# A minibinder against a tetratricopeptide-like helical protein

The surface this binder covers is formed mostly by helices of a tetratricopeptide-like protein from Eurotiales fungi. It combines nonpolar patches with several positively charged arginines. All structures and effects described here are computed predictions, and none has been confirmed by experiment.

Target sequence: MARTYAIYTMTHLRAEKPYEASVALKKCWDLQNLTEEQIVNSKYPKHSGNIVLLARVKYTQGWKQEALRLASRTISIRREVYGDKGPRVADSMFLVARILVTADDNISAAKMLRAIVDMSRGVSEMQGHLARELWFLGASERRLGNAVSVEQFKVEAVNVHNKLSG

Starting binder, 88 residues: MKLKELLEFIESIDLKNISEEELKEIAEKSIEVYDNKVFPYFLKMYPDEYKFYSEEEYYKDVFYAFLDYILFGDPYIPFDEIDEYYDQ

The predicted pose of the binder on its target:
């Protein structure tokens, strides 16, 4: 049931209905015995997904700095648990990049995405993640108008993916 | 249901005028695809990610990443990677 209301929250956010998203999010948290105050102030790894969801609600509502603060906290939380590398840390960094795009800071977003790719290169356990990261970086470079970089990262992503399959 | 088919289904819906029935259907299909395909794929391919979490907490972390993917249109997971794994 909480999963259902998390999906409703995200669906309403995609529909640009932040009030309906907030109502669904409150129901999601009520079913988990969580309050917004607990999530806003949380540094617990087990709350990372809920902090991410709140960050998305906040940036849809136009509270860009609050959204960025929340998303950046999840980077810190996950780094303390996992170290500086890992897919969960990369997921939080992806969200920060998305918020930076929404704030029209595409240079900072691409810089964050390049950092995620650099984290993954040469790490055999991260090659599946690297393929996804490269594809996303290619999409980000398109927003900056860097057509050569777009094709380079897309080709690299396909090559990494093919090695994993092959 | 394939992950690609789930994404096509969501794209087919007029989200601005979504009915309660359509909203429930998105949730039902998304949970089914997640439970039957996406999460088992993550457990298989990334078994060490959750050693400092319970499987329940890992399930929740991956679930929110899955929602980001299917509902915000971010192309960071190739559709065919997961679907191809299950077509074997």
């Amino acid at each position: 049931m909480a999963r259902t209301y998390a999906i409703y929250t995200m669906t309403h956010l995609r529909a640009e209905k932040p009030y309906e998203a907030s109502v669904a999010l409150k129901k999601c948290w009520d079913l988990q015995n969580l309050t917004e105050e607990q999530i806003v102030n949380s540094k617990y790894p087990k709350h990372s997904g809920n902090i991410v969801l709140l960050a998305r609600v906040k940036y849809t509502q136009g509270w860009k700095q609050e959204a960025l603060r929340l998303a950046s906290r999840t980077i810190s939380i996950r780094r303390e648990v996992y170290g500086d590398k890992g897919p969960r840390v990369a997921d939080s960094m992806f969200l920060v990049a998305r918020i930076l795009v929404t704030a029209d800071d595409n240079i900072s977003a691409a810089k964050m995405l390049r950092a995620i790719v650099d984290m993954s290169r040469g790490v055999s356990e991260m090659q599946g993640h690297l393929a996804r990261e490269l594809w996303f970086l290619g999409a980000s470079e398109r927003r900056l108008g860097n057509a050569v970089s777009v094709e380079q990262f897309k080709v690299e992503a396909v090559n990494v993916h093919n090695k994993l399959s092959g | 249901m394939k992950l690609k088919e789930l994404l096509e289904f969501i794209e087919s819906i007029d989200l601005k005028n979504i009915s309660e029935e359509e909203l429930k259907e998105i949730a039902e299909k998304s949970i089914e695809v997640y439970d039957n395909k996406v999460f088992p794929y993550f457990l298989k391919m990334y078994p060490d990610e959750y050693k400092f979490y319970s499987e329940e907490e890992y399930y929740k972390d991956v679930f929110y990443a899955f929602l980001d993917y299917i509902l915000f249109g971010d192309p960071y997971i190739p559709f065919d990677e997961i679907d191809e794994y299950y077509d074997q």

At the start, the binder's second and third helices lie against target Ile7, Met10 and Thr11. Binder Glu11, Asp35, Asp68 and Asp74 form salt bridges with target Arg14, Arg3, Arg56 and Arg98, respectively. Each candidate carries substitutions in the binder and is compared with the running best, initially the starting design.

## The loops flanking the third helix

With glutamate in place of Asp74, predicted binding is essentially unchanged. The longer side chain leaves target Arg98 and Phe136 and forms a salt bridge with target Arg56. One charge pair apparently compensates for the other, and the starting design stays the running best.

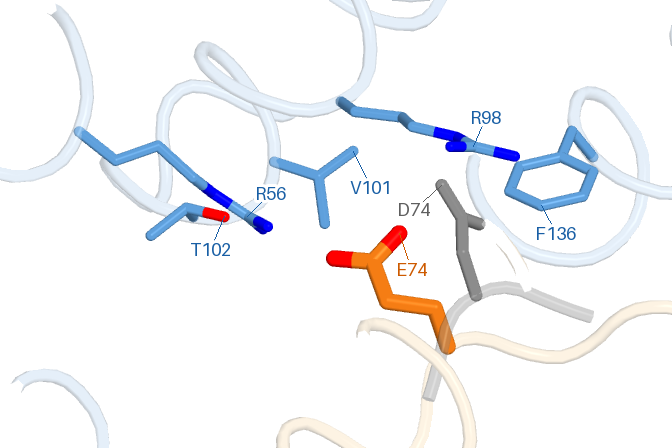
Glutamate in place of binder Asp74 near target Arg56, Arg98 and Phe136, with the old side chain gray, the new one orange and target residues blue. Dashes in these pictures mark polar contacts in a single prediction; the text follows the consensus of the predictions, so the two can differ.

Phenylalanine in place of Tyr53, together with arginine in place of Tyr76, is predicted to stabilize the complex. Tyr53 has no lasting contact, whereas Phe53 rests against target Pro45, Val81 and Tyr82, a patch plausibly suited to a ring without a hydroxyl. Binder Tyr58 also gains contact with target Tyr82. Arg76 gives up the tyrosine's contact with target Arg132 and finds no steady partner. Neither substitution can be credited alone, and both enter the running best.

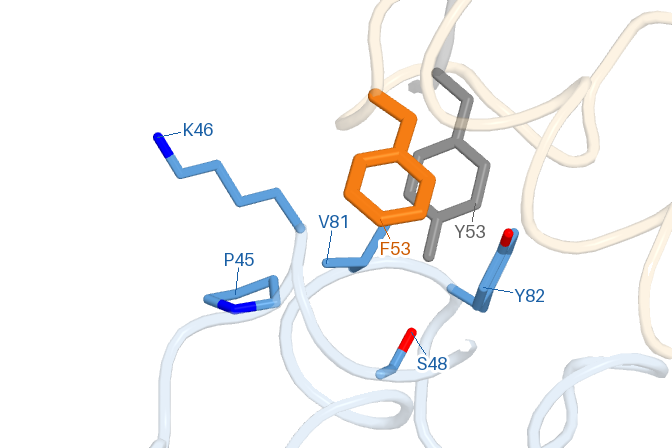
Phenylalanine in place of binder Tyr53, with target Pro45, Val81 and Tyr82.

## The second and third helices

Aspartate in place of Ser30 and serine in place of Tyr69 make predicted binding much weaker. Ser30 only grazes target Ile7, while Asp30 presses a charge against this nonpolar side chain. Ser69 loses the tyrosine's faint contact with target Arg132. Either the poorly matched charge or the missing ring could be responsible.

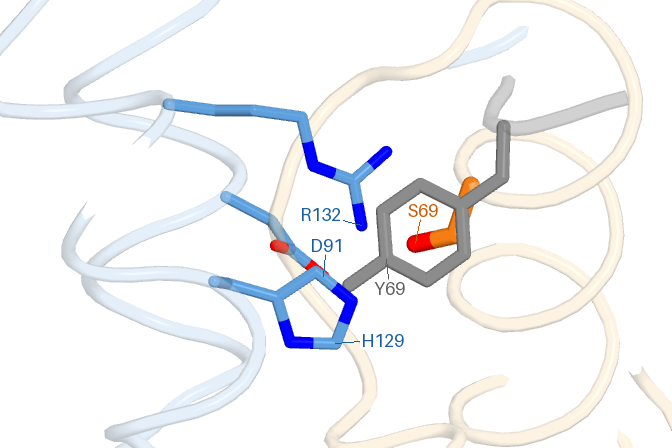
Serine in place of binder Tyr69, with target Asp91, His129 and Arg132.

Tryptophan in place of Phe63 is predicted to destabilize the complex. Both rings lie against target Arg3 and Ile7, but contacts elsewhere shift, and binder Leu23 loses target His12. The larger ring may alter how the binder sits.

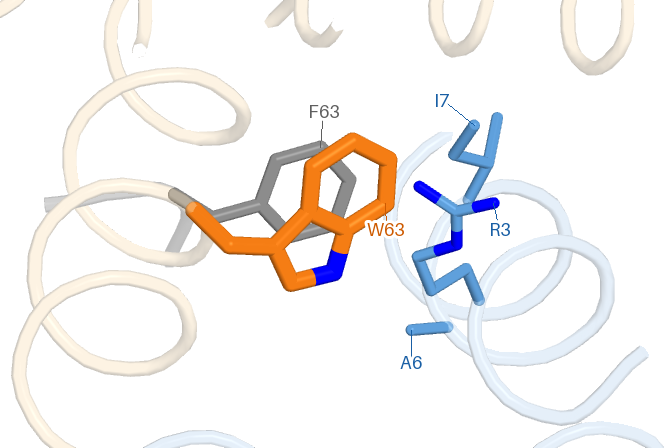
Tryptophan in place of binder Phe63, with target Arg3, Ala6 and Ile7.

A candidate with aspartate in place of Ala27 and glutamate in place of Asp68 leaves predicted binding about the same. Asp27 keeps alanine's contacts with target Thr4 and Ile7 and adds a hydrogen bond to Thr4. Glu68 trades the salt bridge to target Arg56 for contact with target Met10. Gain and loss may cancel, and the pair is not kept.

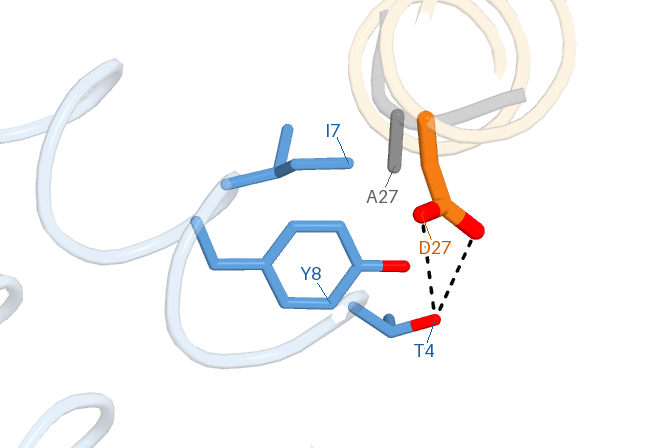
Aspartate in place of binder Ala27, with target Thr4, Ile7 and Tyr8.

Tyrosine in place of both Ile26 and Phe72 is predicted to destabilize the complex greatly. Tyr26 settles against target Ile7 and Thr11, which isoleucine only brushes. However, Phe72 contacts target Met10, Leu13, Arg14 and Arg56, and Tyr72 retains only Arg14. Binder Glu11 also loses its salt bridge to target Arg14.

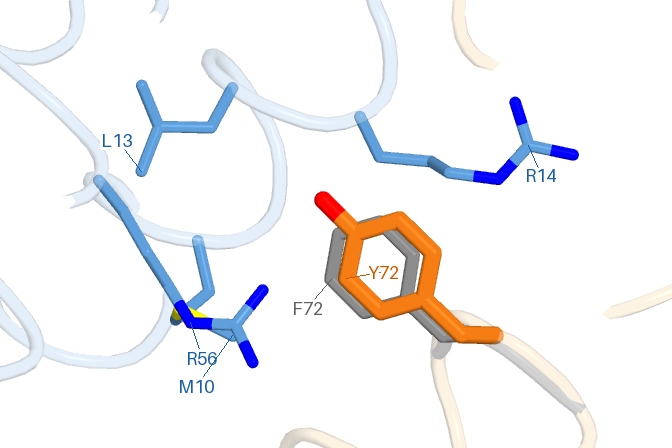
Tyrosine in place of binder Phe72, with target Met10, Leu13, Arg14 and Arg56 and the old binder overlaid on the new pose.

With lysine in place of Ile26 alone, predicted binding is much weaker. Lysine gains a hydrogen bond to target Thr11, but binder Glu11 again loses target Arg14, and binder Leu23 loses target His12. Since the same losses accompany Tyr26, isoleucine may help position this part of the binder despite hardly touching the target.

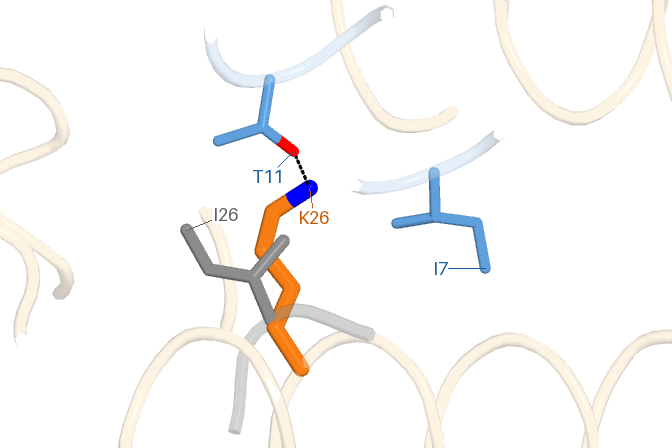
Lysine in place of binder Ile26, with target Ile7 and Thr11.

Tyrosine in place of Asp68 weakens predicted binding. The ring lies against target Met10, Val52 and Arg56 but cannot form aspartate's salt bridge. The added nonpolar contact apparently does not make up for the lost charge.

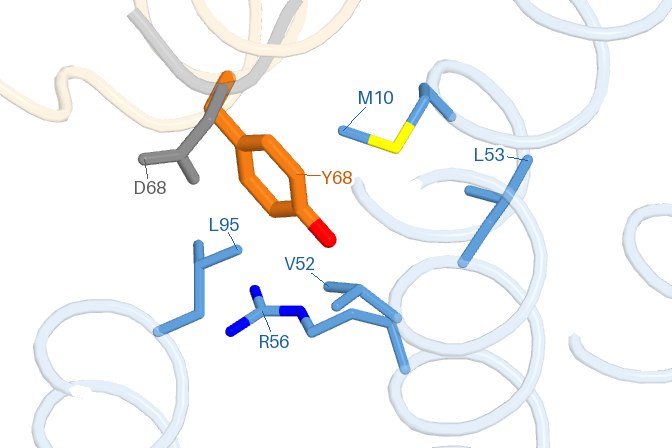
Tyrosine in place of binder Asp68, with target Met10, Val52 and Arg56.

Histidine in place of Leu15, combined with tryptophan in place of Asp68, is predicted to destabilize the complex. His15 touches target Arg14 as leucine does. Trp68 exchanges the salt bridge for the same contacts as Tyr68, which makes it the likelier cause, although histidine is not tested separately.

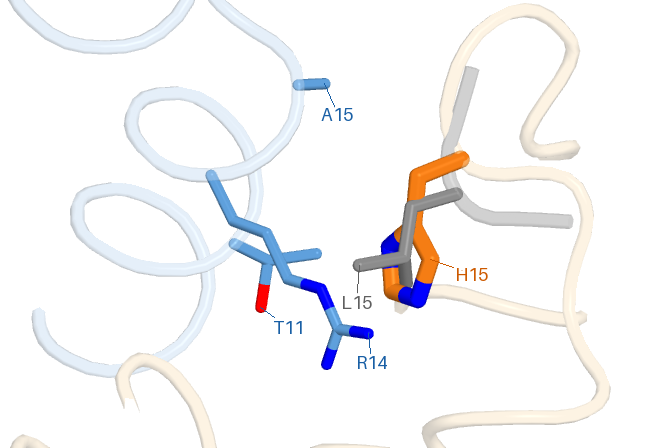
Histidine in place of binder Leu15, with target Thr11, Arg14 and Ala15.

Predicted binding is weaker with glutamate in place of Asp35 and tyrosine in place of Phe63. Glu35 preserves the salt bridge to target Arg3. Tyr63 keeps the contacts with target Arg3 and Ile7 and adds a hydrogen bond to the Arg3 backbone. These local contacts do not explain the decline, but binder Tyr46 and Glu49 lose target Glu125 and Pro87, as they do with Trp63.

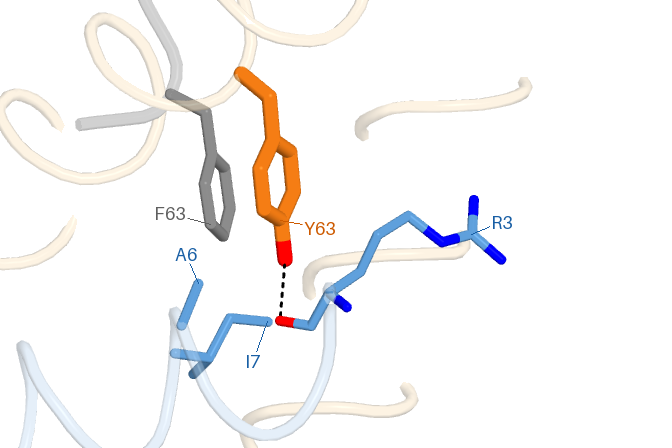
Tyrosine in place of binder Phe63, with target Arg3, Ala6 and Ile7.

## The loop after the third helix

Glycine in place of Pro75 gives stronger predicted binding. Proline rests against target Arg132, whereas glycine makes a backbone hydrogen bond to target His129. Binder Arg76 now engages target Pro87 and Arg88, and binder Ala65 also reaches Arg88. Proline's ring restricts the backbone, so glycine probably frees the loop to fit this surface. The candidate becomes the running best.

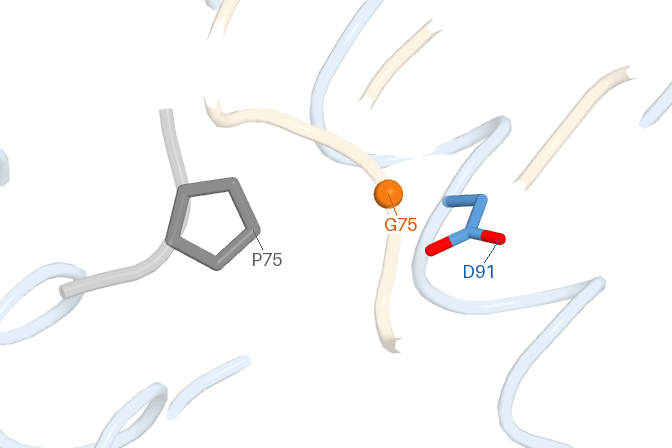
Glycine in place of binder Pro75, with target Asp91 and the old binder overlaid on the new pose.

## Along the third helix

Phenylalanine in place of Tyr64, paired with glutamate in place of Phe72, is predicted to destabilize the complex. Phe64 remains against target Gly49 and Leu53 but lacks the hydroxyl for tyrosine's hydrogen bond to target Asn50. Glu72 keeps target Met10 and Arg56 but loses Leu13 and Arg14. Either loss could account for the result.

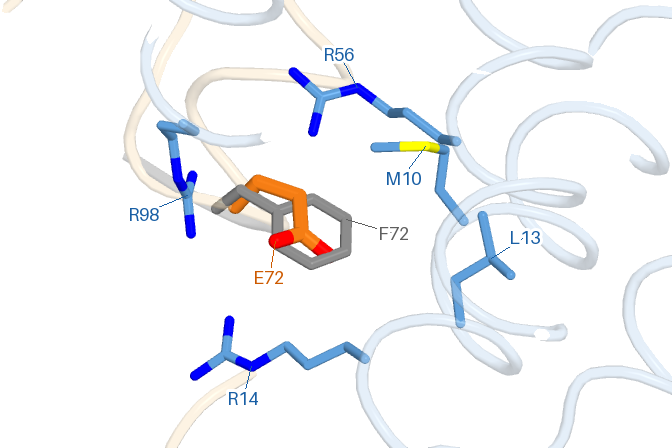
Glutamate in place of binder Phe72, with target Met10, Leu13, Arg14 and Arg56.

For tyrosine in place of Ala65, predicted binding is weaker. The ring keeps alanine's contact with target Arg88 and adds a hydrogen bond to target Asp91. Meanwhile, binder Asp61 loses its salt bridge to target Arg78, and binder Asp61 and Tyr58 both lose their packing against target Tyr82. The extra bulk seems to displace neighbors on the same helix.

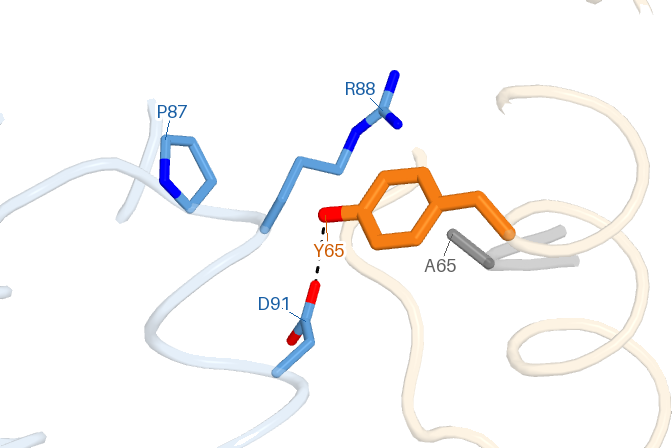
Tyrosine in place of binder Ala65, with target Pro87, Arg88 and Asp91.

Leucine in place of Tyr58 is predicted to destabilize the complex. Tyrosine lies against target Tyr82, while leucine finds no lasting partner, and binder Asp61 also stops packing there. An aromatic ring probably reaches and covers this target residue better than a shorter, branched side chain.

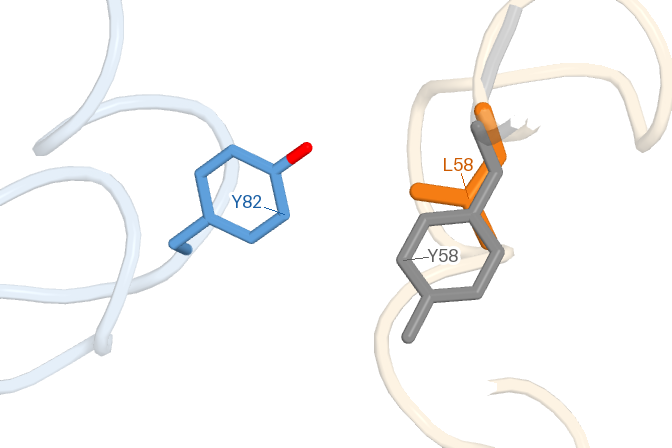
Leucine in place of binder Tyr58, with target Tyr82.

## The second helix and its neighbors

Tyrosine in place of Ala27 and glutamine in place of Asp68 together weaken predicted binding. Tyr27 keeps target Thr4 and Ile7 but loses Tyr8. Glutamine touches target Met10 and reduces the salt bridge with target Arg56 to a hydrogen bond. The effects cannot be separated, but every candidate with a neutral residue at position 68 fares worse, while the one with glutamate holds level.

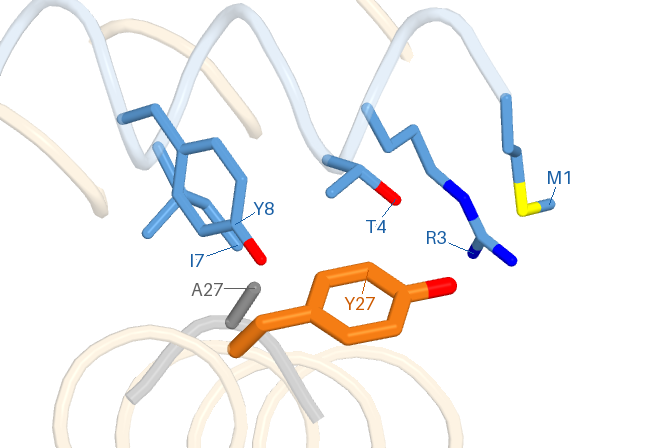
Tyrosine in place of binder Ala27, with target Thr4, Ile7 and Tyr8.

Methionine in place of Leu23 makes no appreciable difference to predicted binding. It retains leucine's contacts with target Tyr8 and Thr11 and also reaches target His12. Either nonpolar side chain seems adequate, and the running best keeps leucine.

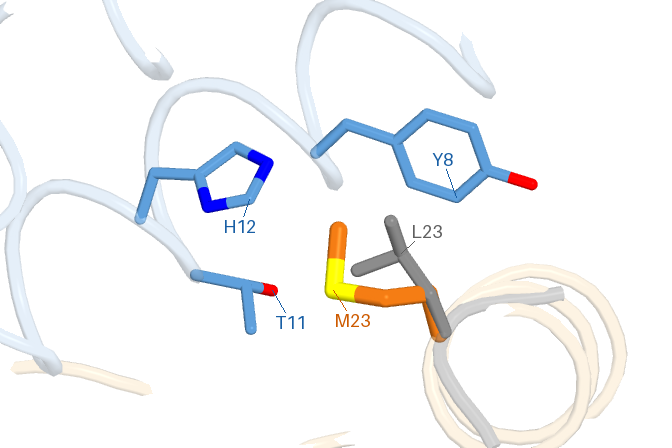
Methionine in place of binder Leu23, with target Tyr8, Thr11 and His12.

## The assembled interface

The best design overall carries phenylalanine in place of Tyr53, glycine in place of Pro75 and arginine in place of Tyr76. Its predicted binding is much stronger than that of the starting design, and its interface is modelled with confidence. Binder Arg76, initially without a partner, now forms a salt bridge with target Glu133 and a hydrogen bond with target Ser120.

Final binder: MKLKELLEFIESIDLKNISEEELKEIAEKSIEVYDNKVFPYFLKMYPDEYKFFSEEEYYKDVFYAFLDYILFGDGRIPFDEIDEYYDQ

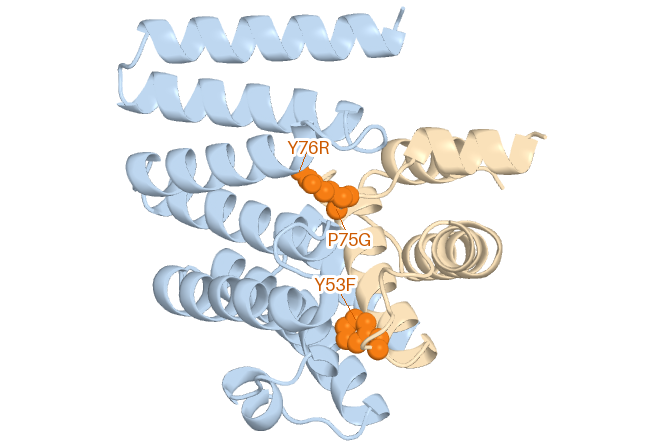
The final complex, with the target pale blue, the binder pale orange and side chains that differ from the start shown as orange spheres.

## What the target wants from a binder

The predictions favor nonpolar side chains over target Ile7, Met10, Thr11 and Leu13, supplied by binder Ile31, Phe63, Leu67, Leu71 and Phe72. Around target Tyr82 they favor aromatic rings at binder positions 53 and 58, and near target Asn50 they support keeping binder Tyr64. Acidic residues at binder positions 11, 35, 61, 68 and 74 complement the target's arginines. Glycine at 75 appears to let the loop carrying binder Arg76 settle against the target.

The predictions argue against replacing binder Ile26, enlarging Phe63 or Ala65, and removing the charge at 68. The evidence for keeping binder Ser30, Tyr64, Tyr69 and Phe72 is less direct, because each changes only in a pair. Throughout, a new contact or hydrogen bond is a poor bargain when it costs the contacts around it.